The target is a bacterial transcriptional activator domain-containing protein from Rhizocola hellebori.

Target sequence: MDAEELGHALASNFHDDLLPELADEDWLCNEAEWFRQLRLHALESLSERLTHAGWFGAAVDVAMRAVRVDPFRESAHQTLIQAYLAEGNQLAAQRQYQSYRDILHREMGLQPTDRLTQLLAAA

Starting minibinder sequence: SNEPLFRVKTEEEGLEIDIFPVDPNTYIGIVLFPEPQKLTEEFLEKVEKVAEKAREVIEEYTGRKAVVRPFLLEVGGIIGLILVIIAR

In silico complex, binder last:
């Protein structure tokens, strides 16, 4: 990868074109949902690593990207709440939980698992 | 907090690769560059070495050939390297 290609990768979303040599044809044929799940896992993992490294602002930004990709994904909200809690921003963590609870109830008639409330209580 | 399947030190001082499973064929490596990086040939060489190391770890673990695609994400002045690793 030359410098121009690397700079392009830095400027792009994670869903940009993949090199054909790197792609399995089955992977490409099924990629809409598979790629979305892969992107979500990558963003959550990156945010968790940033949180543990103490880069909380970056961790929050990355986790917010995951929430925007799938607002109903509990693990994305958990990752964001963990980043807020690690930063010491208890209010933002609680607001994020309430926001997720409200959209989940309104749109799906569901409630978050107690995993999130346990996370907030332990803080 | 999800433990990585592997935490691998590279030959570059201060760089570690956290590798997470996604499914039996797919893994994600995460590397943080703690200092600002210029987009140079030297930096590209670091990325290639890190990607090669991750590929080797997953090939040994799975017993299968693997390919690696690196993605860079700049957030808050930090460069995060995401490695998408596909075992075939």

Every structure described here, and every gain, loss or tie in binding, is computed rather than measured.

## Design 1

The binder receives E16D, L32F and R55K. Its strand residue L32 rests against target R49 and L50, E16 grazes R49, and helical R55 has no stable partner. The predicted result is no net effect on binding, and the starting design remains the running best.

F32 additionally reaches target A53 and W55, and D16 forms a backbone hydrogen bond with R49. The site appears to accommodate an aromatic ring, although contacts lost elsewhere may offset any benefit.

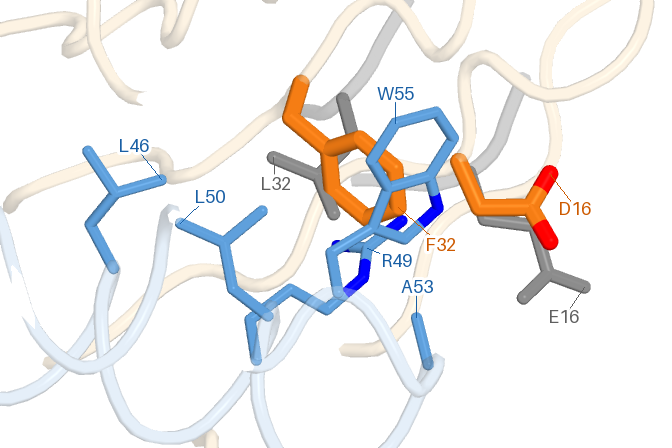
L32F and E16D beside target R49, L50, A53 and W55, with old side chains in gray, new ones in orange and target residues in blue. Dashes in these pictures mark polar contacts in a single prediction; the description keeps to bonds found in a majority of the models.

## Design 2

G76R replaces a binder loop glycine that makes no lasting contact. Judged against the running best, the variant's predicted hold on the target is firmer, and G76R is carried forward.

The arginine lies against target G57 and A58 and forms a salt bridge with D61. A long, positive side chain probably helps by reaching an acidic group inaccessible to glycine.

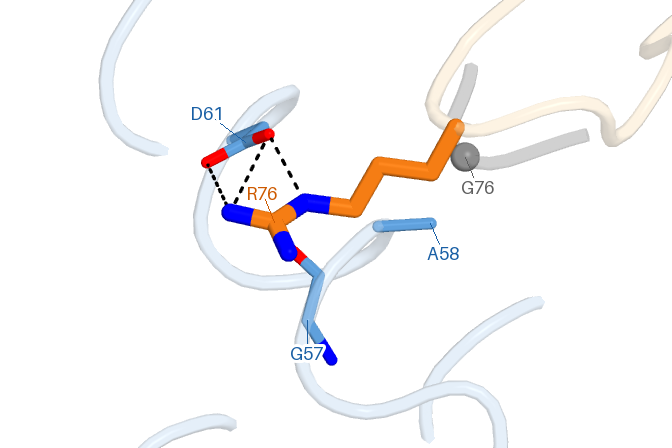
G76R with target G57, A58 and D61.

## Design 3

D18Y, L72I and V84W alter three binder strands. D18 forms a salt bridge with target R49, L72 packs and hydrogen-bonds through its backbone with L10, and V84 touches L38. Predicted affinity is severely compromised.

Y18 still meets R49 but cannot pair with its charge, and I72 loses the backbone bond. W84 spreads across target F14, L18, F35 and L38, so broader hydrophobic contact evidently does not guarantee improvement. Lost polar interactions or crowding could be responsible.

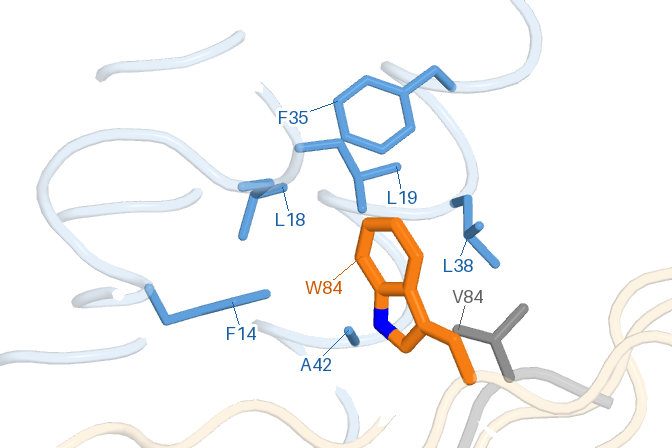
V84W with target F14, L18, F35 and L38.

## Design 4

L32Q changes the binder leucine lying against target R49 and L50. Relative to the running best, it makes the modelled interaction much weaker.

Q32 keeps both neighbors and adds target L46. Placing a polar amide between leucines probably costs hydration without adequate compensation, which would also explain why phenylalanine was tolerated.

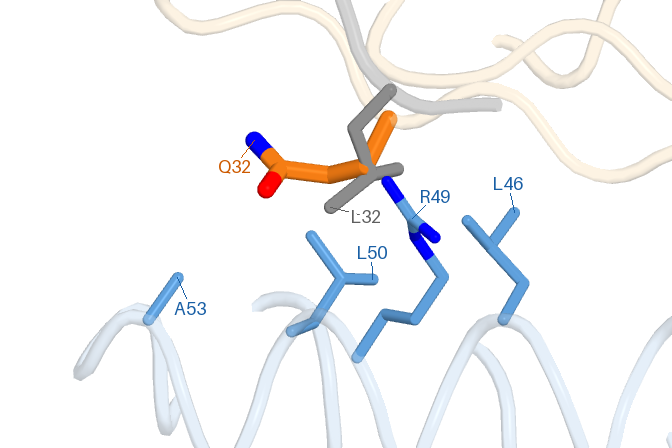
L32Q with target L46, R49 and L50.

## Design 5

The replacements are P34K, L44Q and L73S. Binder P34 brushes target W55, helical L44 touches A3, and strand residue L73 contacts H15 and L46. The prediction places this design far below the running best.

The binder shifts, and all three new residues make only marginal contact. Exchanging two interface leucines for polar residues plausibly removes useful packing, though their effects cannot be separated from that of P34K.

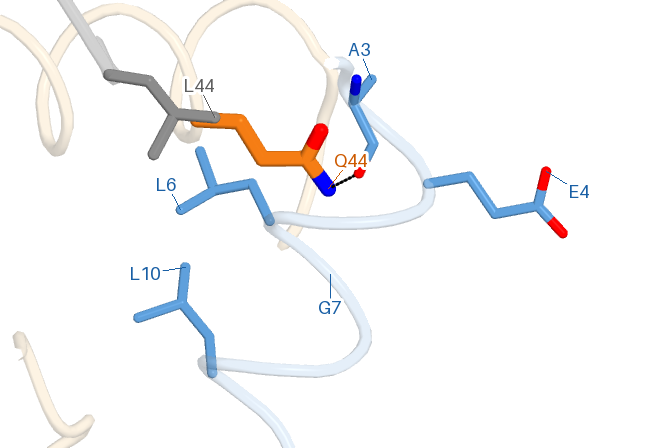
L44Q with target A3, L6 and G7.

## Design 6

V22P changes a binder strand residue touching target H41, while E45K and V47I change helix positions without persistent contacts. In predicted binding, the set roughly matches the running best and is not retained.

P22 loses H41, whereas I47 gains target L10. These changes may cancel, or both contacts may be minor.

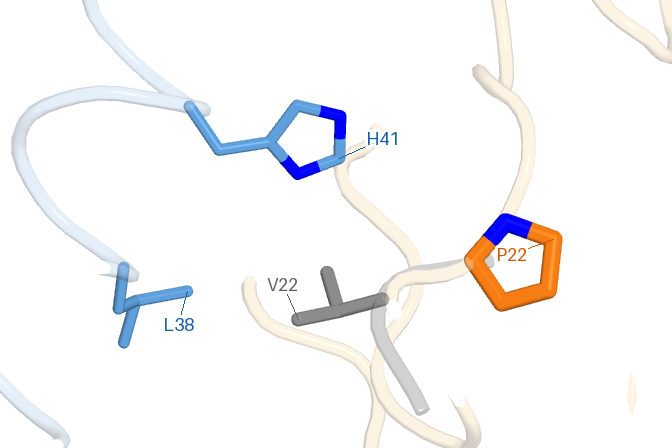
V22P with target L38 and H41.

## Design 7

The binder is changed by E74P, at a loop glutamate that only skims target R65. What follows is a large predicted impairment.

No reliable bound arrangement emerges. So marginal a contact hardly explains the loss; proline may instead force an unsuitable backbone shape next to binder L73.

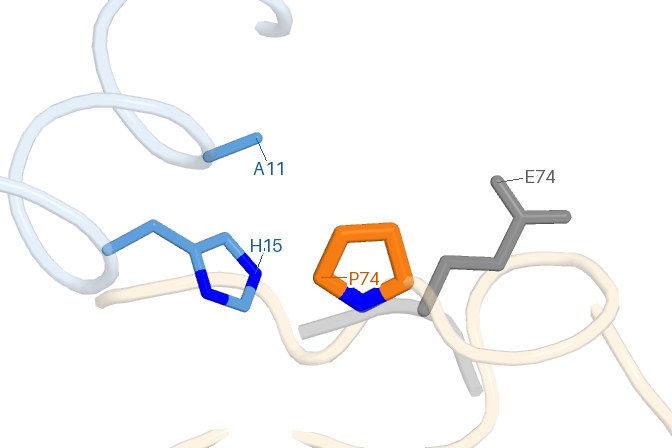
E74P with target A11 and H15.

## Design 8

G14T alters a binder loop away from the interface, and L73F replaces the leucine against target H15 and L46. The expected hold is neither firmer nor looser than that of the running best.

The binder moves, and F73 keeps L46 but not H15. Retaining hydrophobic bulk may be why this design fares better than the one containing S73.

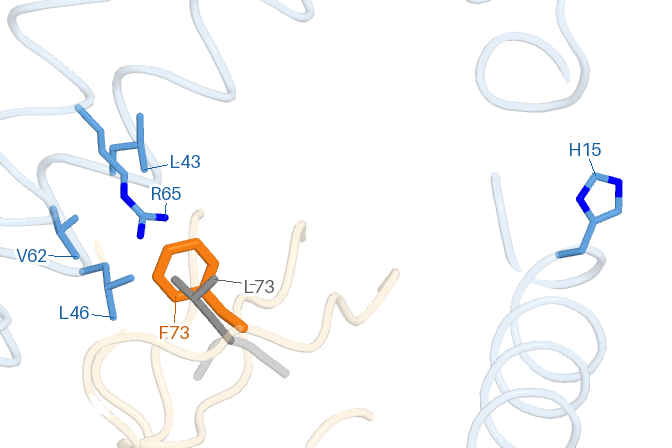
L73F with target H15, L46 and V62.

## Design 9

V31T affects a binder strand residue with only glancing contact to target R49. Computed affinity is essentially unaltered.

Threonine has a similar branched shape and makes the same faint contact, suggesting that the interface is indifferent to the added hydroxyl.

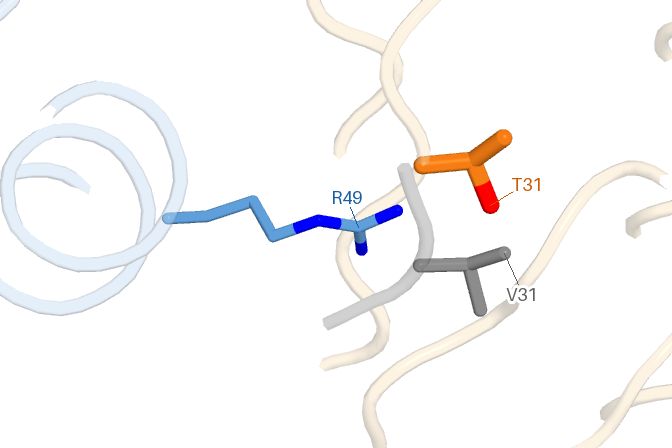
V31T with target R49.

## Design 10

V22A, L39F and G77N are made together. Binder V22 touches target H41, loop residue L39 sits against G7, and loop residue G77 has no regular partner. The set makes the predicted interaction stronger, and all three replacements enter the running best.

F39 covers target G7 and H8 and gains a backbone hydrogen bond with E4. A22 barely reaches the target, and N77 makes no stable contact. An aromatic ring may suit the flat surface left by a helix glycine, but its contribution is not isolated.

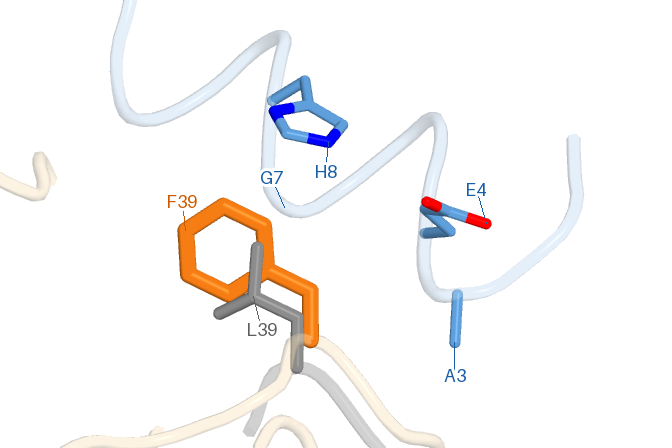
L39F with target E4, G7 and H8.

## Design 11

P4V changes a binder loop residue with no sustained target contact. The calculation places it about level with the running best.

V4 also stays clear of the target. The backbone hydrogen bond from binder I30 to target R49 disappears, apparently at little cost.

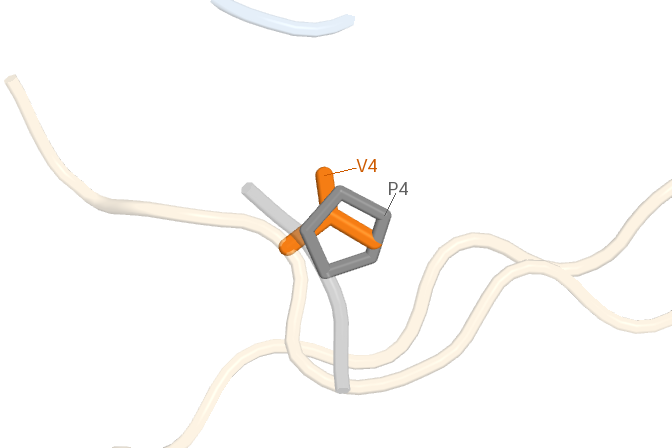
P4V, with no target residue near enough to be drawn.

## Design 12

E16D and L73F are now combined. Binder E16 has a backbone hydrogen bond with target R49, and L73 touches H15 and L46. The pair approximately equals the running best in predicted binding and is set aside.

F73 extends to target F14, L43 and V62, but D16 loses the hydrogen bond and binder E3 approaches the like-charged target E48. Again, the larger ring seems tolerated without evident advantage.

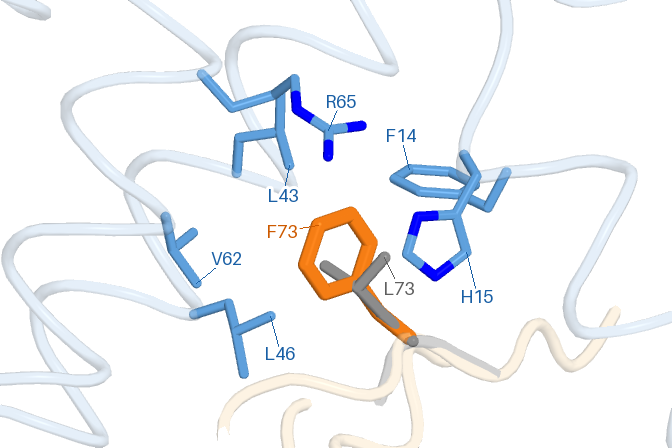
L73F with target F14, H15, L43, L46 and V62.

## Design 13

The binder is changed by D18M, F20L and I78A. D18 pairs with target R49, its strand neighbor F20 rests on S45, and loop residue I78 contacts L50 and W55. Predicted binding is impaired.

M18 loses the salt bridge, L20 scarcely reaches S45, and A78 keeps only W55. Any of these losses could matter, and a new salt bridge from binder E16 to R49 does not rescue the design.

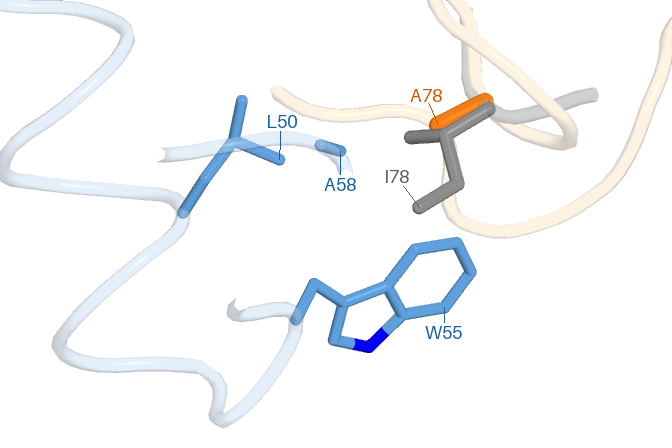
I78A with target L50, W55 and A58.

## Design 14

A22H replaces a binder alanine that grazes target L38 and H41, and I78P replaces the isoleucine against L50 and W55. The modelled hold becomes firmer, and both join the running best.

H22 contacts target Q37, L38 and H41 and hydrogen-bonds to H41, while P78 preserves both of the isoleucine's partners. Histidine may suit this partly polar patch, and proline may steady the loop; neither is tested alone.

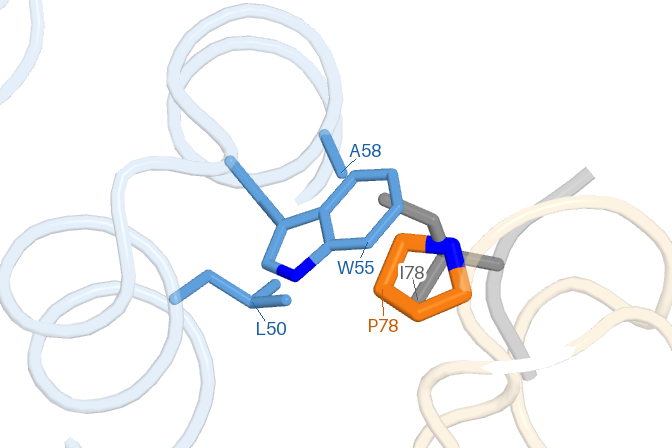
I78P with target L50, W55 and A58.

## Design 15

I28K, I30P and P78S change three hydrophobic binder positions. I28 contacts target L38, H41 and A42; I30, on the same strand, contacts S45, L46 and R49 and has a backbone hydrogen bond to R49; P78 touches L50 and W55. Expected affinity is heavily compromised.

The variant cannot be placed on the target with confidence. Burying a charge, interrupting a strand with proline and reducing loop packing are all plausible causes.

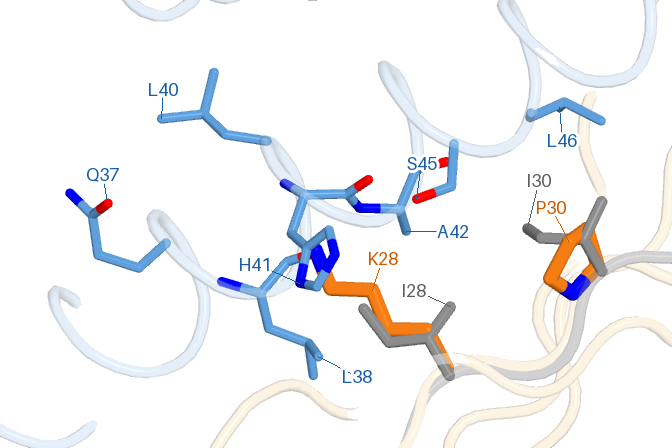
I30P and I28K laid onto the earlier design's pose, with target L38, H41, A42, S45 and L46.

## Design 16

I30Q, L72V and I86L all fall in binder strands. I30 lies along target S45, L46 and R49, L72 meets L10 and A11, and I86 meets W34. Together they make the predicted interaction far weaker.

No dependable complex is obtained. A polar amide against target L46 is a likely liability, although the two conservative replacements may contribute.

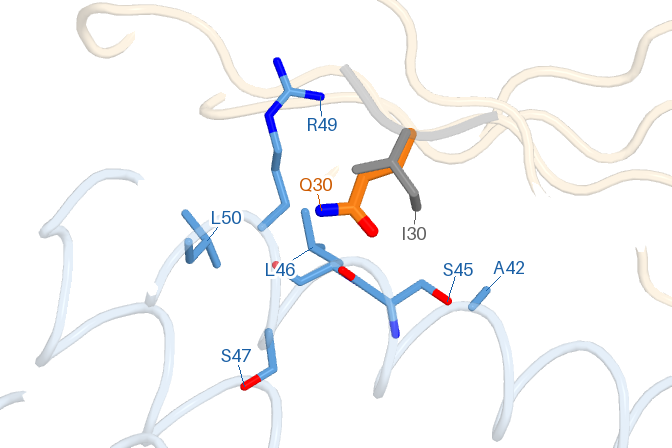
I30Q laid onto the earlier design's pose, with target S45, L46 and R49.

## Design 17

I82V shortens a binder strand residue touching target F14, A42 and L46. The prediction puts it roughly level with the running best, which keeps isoleucine.

V82 retains only F14, suggesting that a smaller hydrophobic residue suffices here.

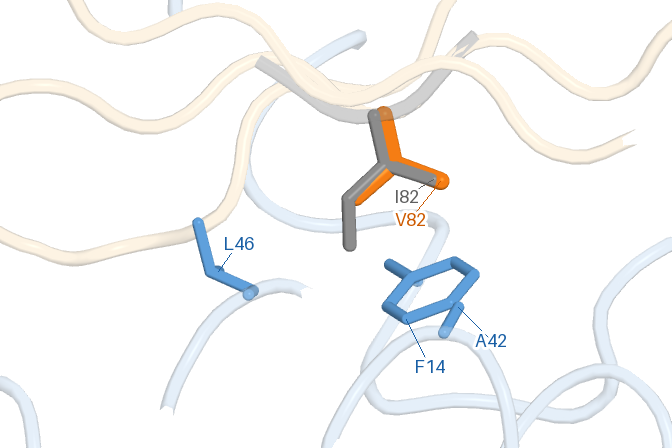
I82V with target F14, A42 and L46.

## Design 18

P70V and G80F alter binder strand residues that lightly touch target L10 and L46, respectively. The pair underperforms the running best in predicted binding.

F80 contacts target L46, L50 and W55, but binder L73 loses L46, V62 and R65. The ring may displace existing packing, though an effect of P70V cannot be excluded.

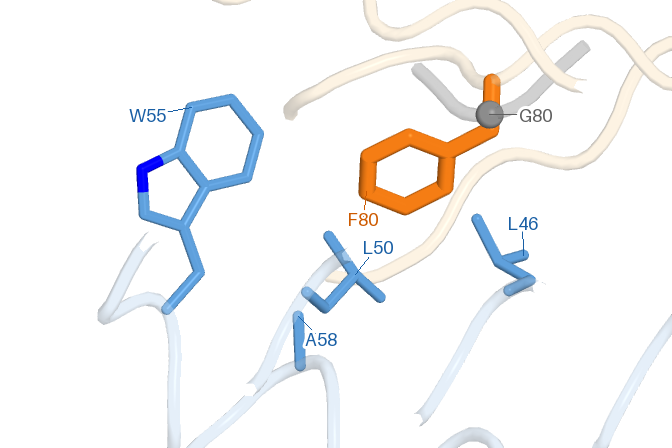
G80F with target L46, L50 and W55.

## Design 19

The replacements are D18Y, L32N and I86T. Binder D18 forms the salt bridge with target R49, L32 rests against R49 and L50, and I86 touches W34. What follows for predicted binding is severe impairment.

The bound position is too uncertain to describe. The result is consistent with the earlier losses on removing the charge at position 18 or making position 32 polar, but it isolates neither.

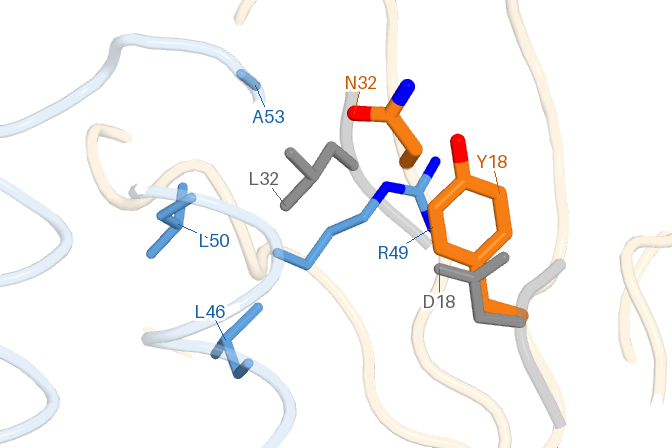
L32N and D18Y laid onto the earlier design's pose, with target L46, R49 and L50.

## The final design

The overall best is design 14, which carries V22H, L39F, G76R, G77N and I78P relative to the start. It has a confidently modelled interface and is predicted to bind far better than the starting design.

Final sequence: SNEPLFRVKTEEEGLEIDIFPHDPNTYIGIVLFPEPQKFTEEFLEKVEKVAEKAREVIEEYTGRKAVVRPFLLEVRNPIGLILVIIAR

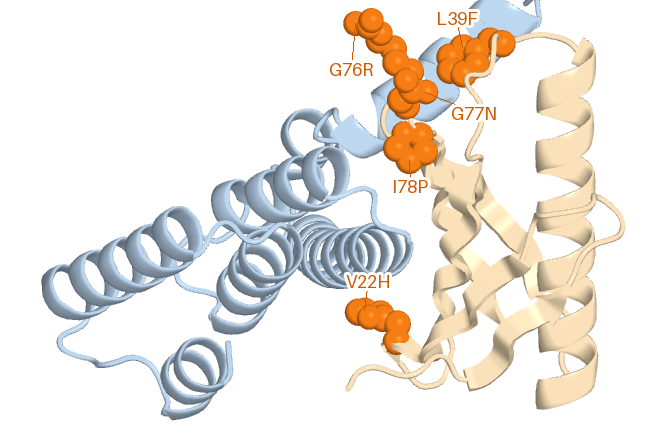
The final complex, with the target in pale blue, the binder in pale orange and side chains that differ from the start as orange spheres.

The predictions favor hydrophobic binder strands laid across the target's helices: I28 and I30 along target L38 to R49, L32 against L50, L73 against L46, and I82 against F14. Phenylalanine appears acceptable at binder positions 32 and 73, as does valine at 82, without a clear gain.

Around this core, they favor aspartate at binder position 18 opposite target R49, since every design lacking it falls behind, though always with other replacements. Arginine at 76 is the only individually demonstrated predicted gain, although its salt bridge to target D61 is not evident in the final model. H22 near target H41, F39 over G7 and H8, and N77 and P78 beside W55 are supported only in combination.

The predictions argue most directly against glutamine at binder position 32 and proline at 74. Less directly, they discourage polar residues at 28, 30, 44 and 73, proline at 30, and large aromatics at 80 and 84, where additional contacts accompany weaker predicted binding.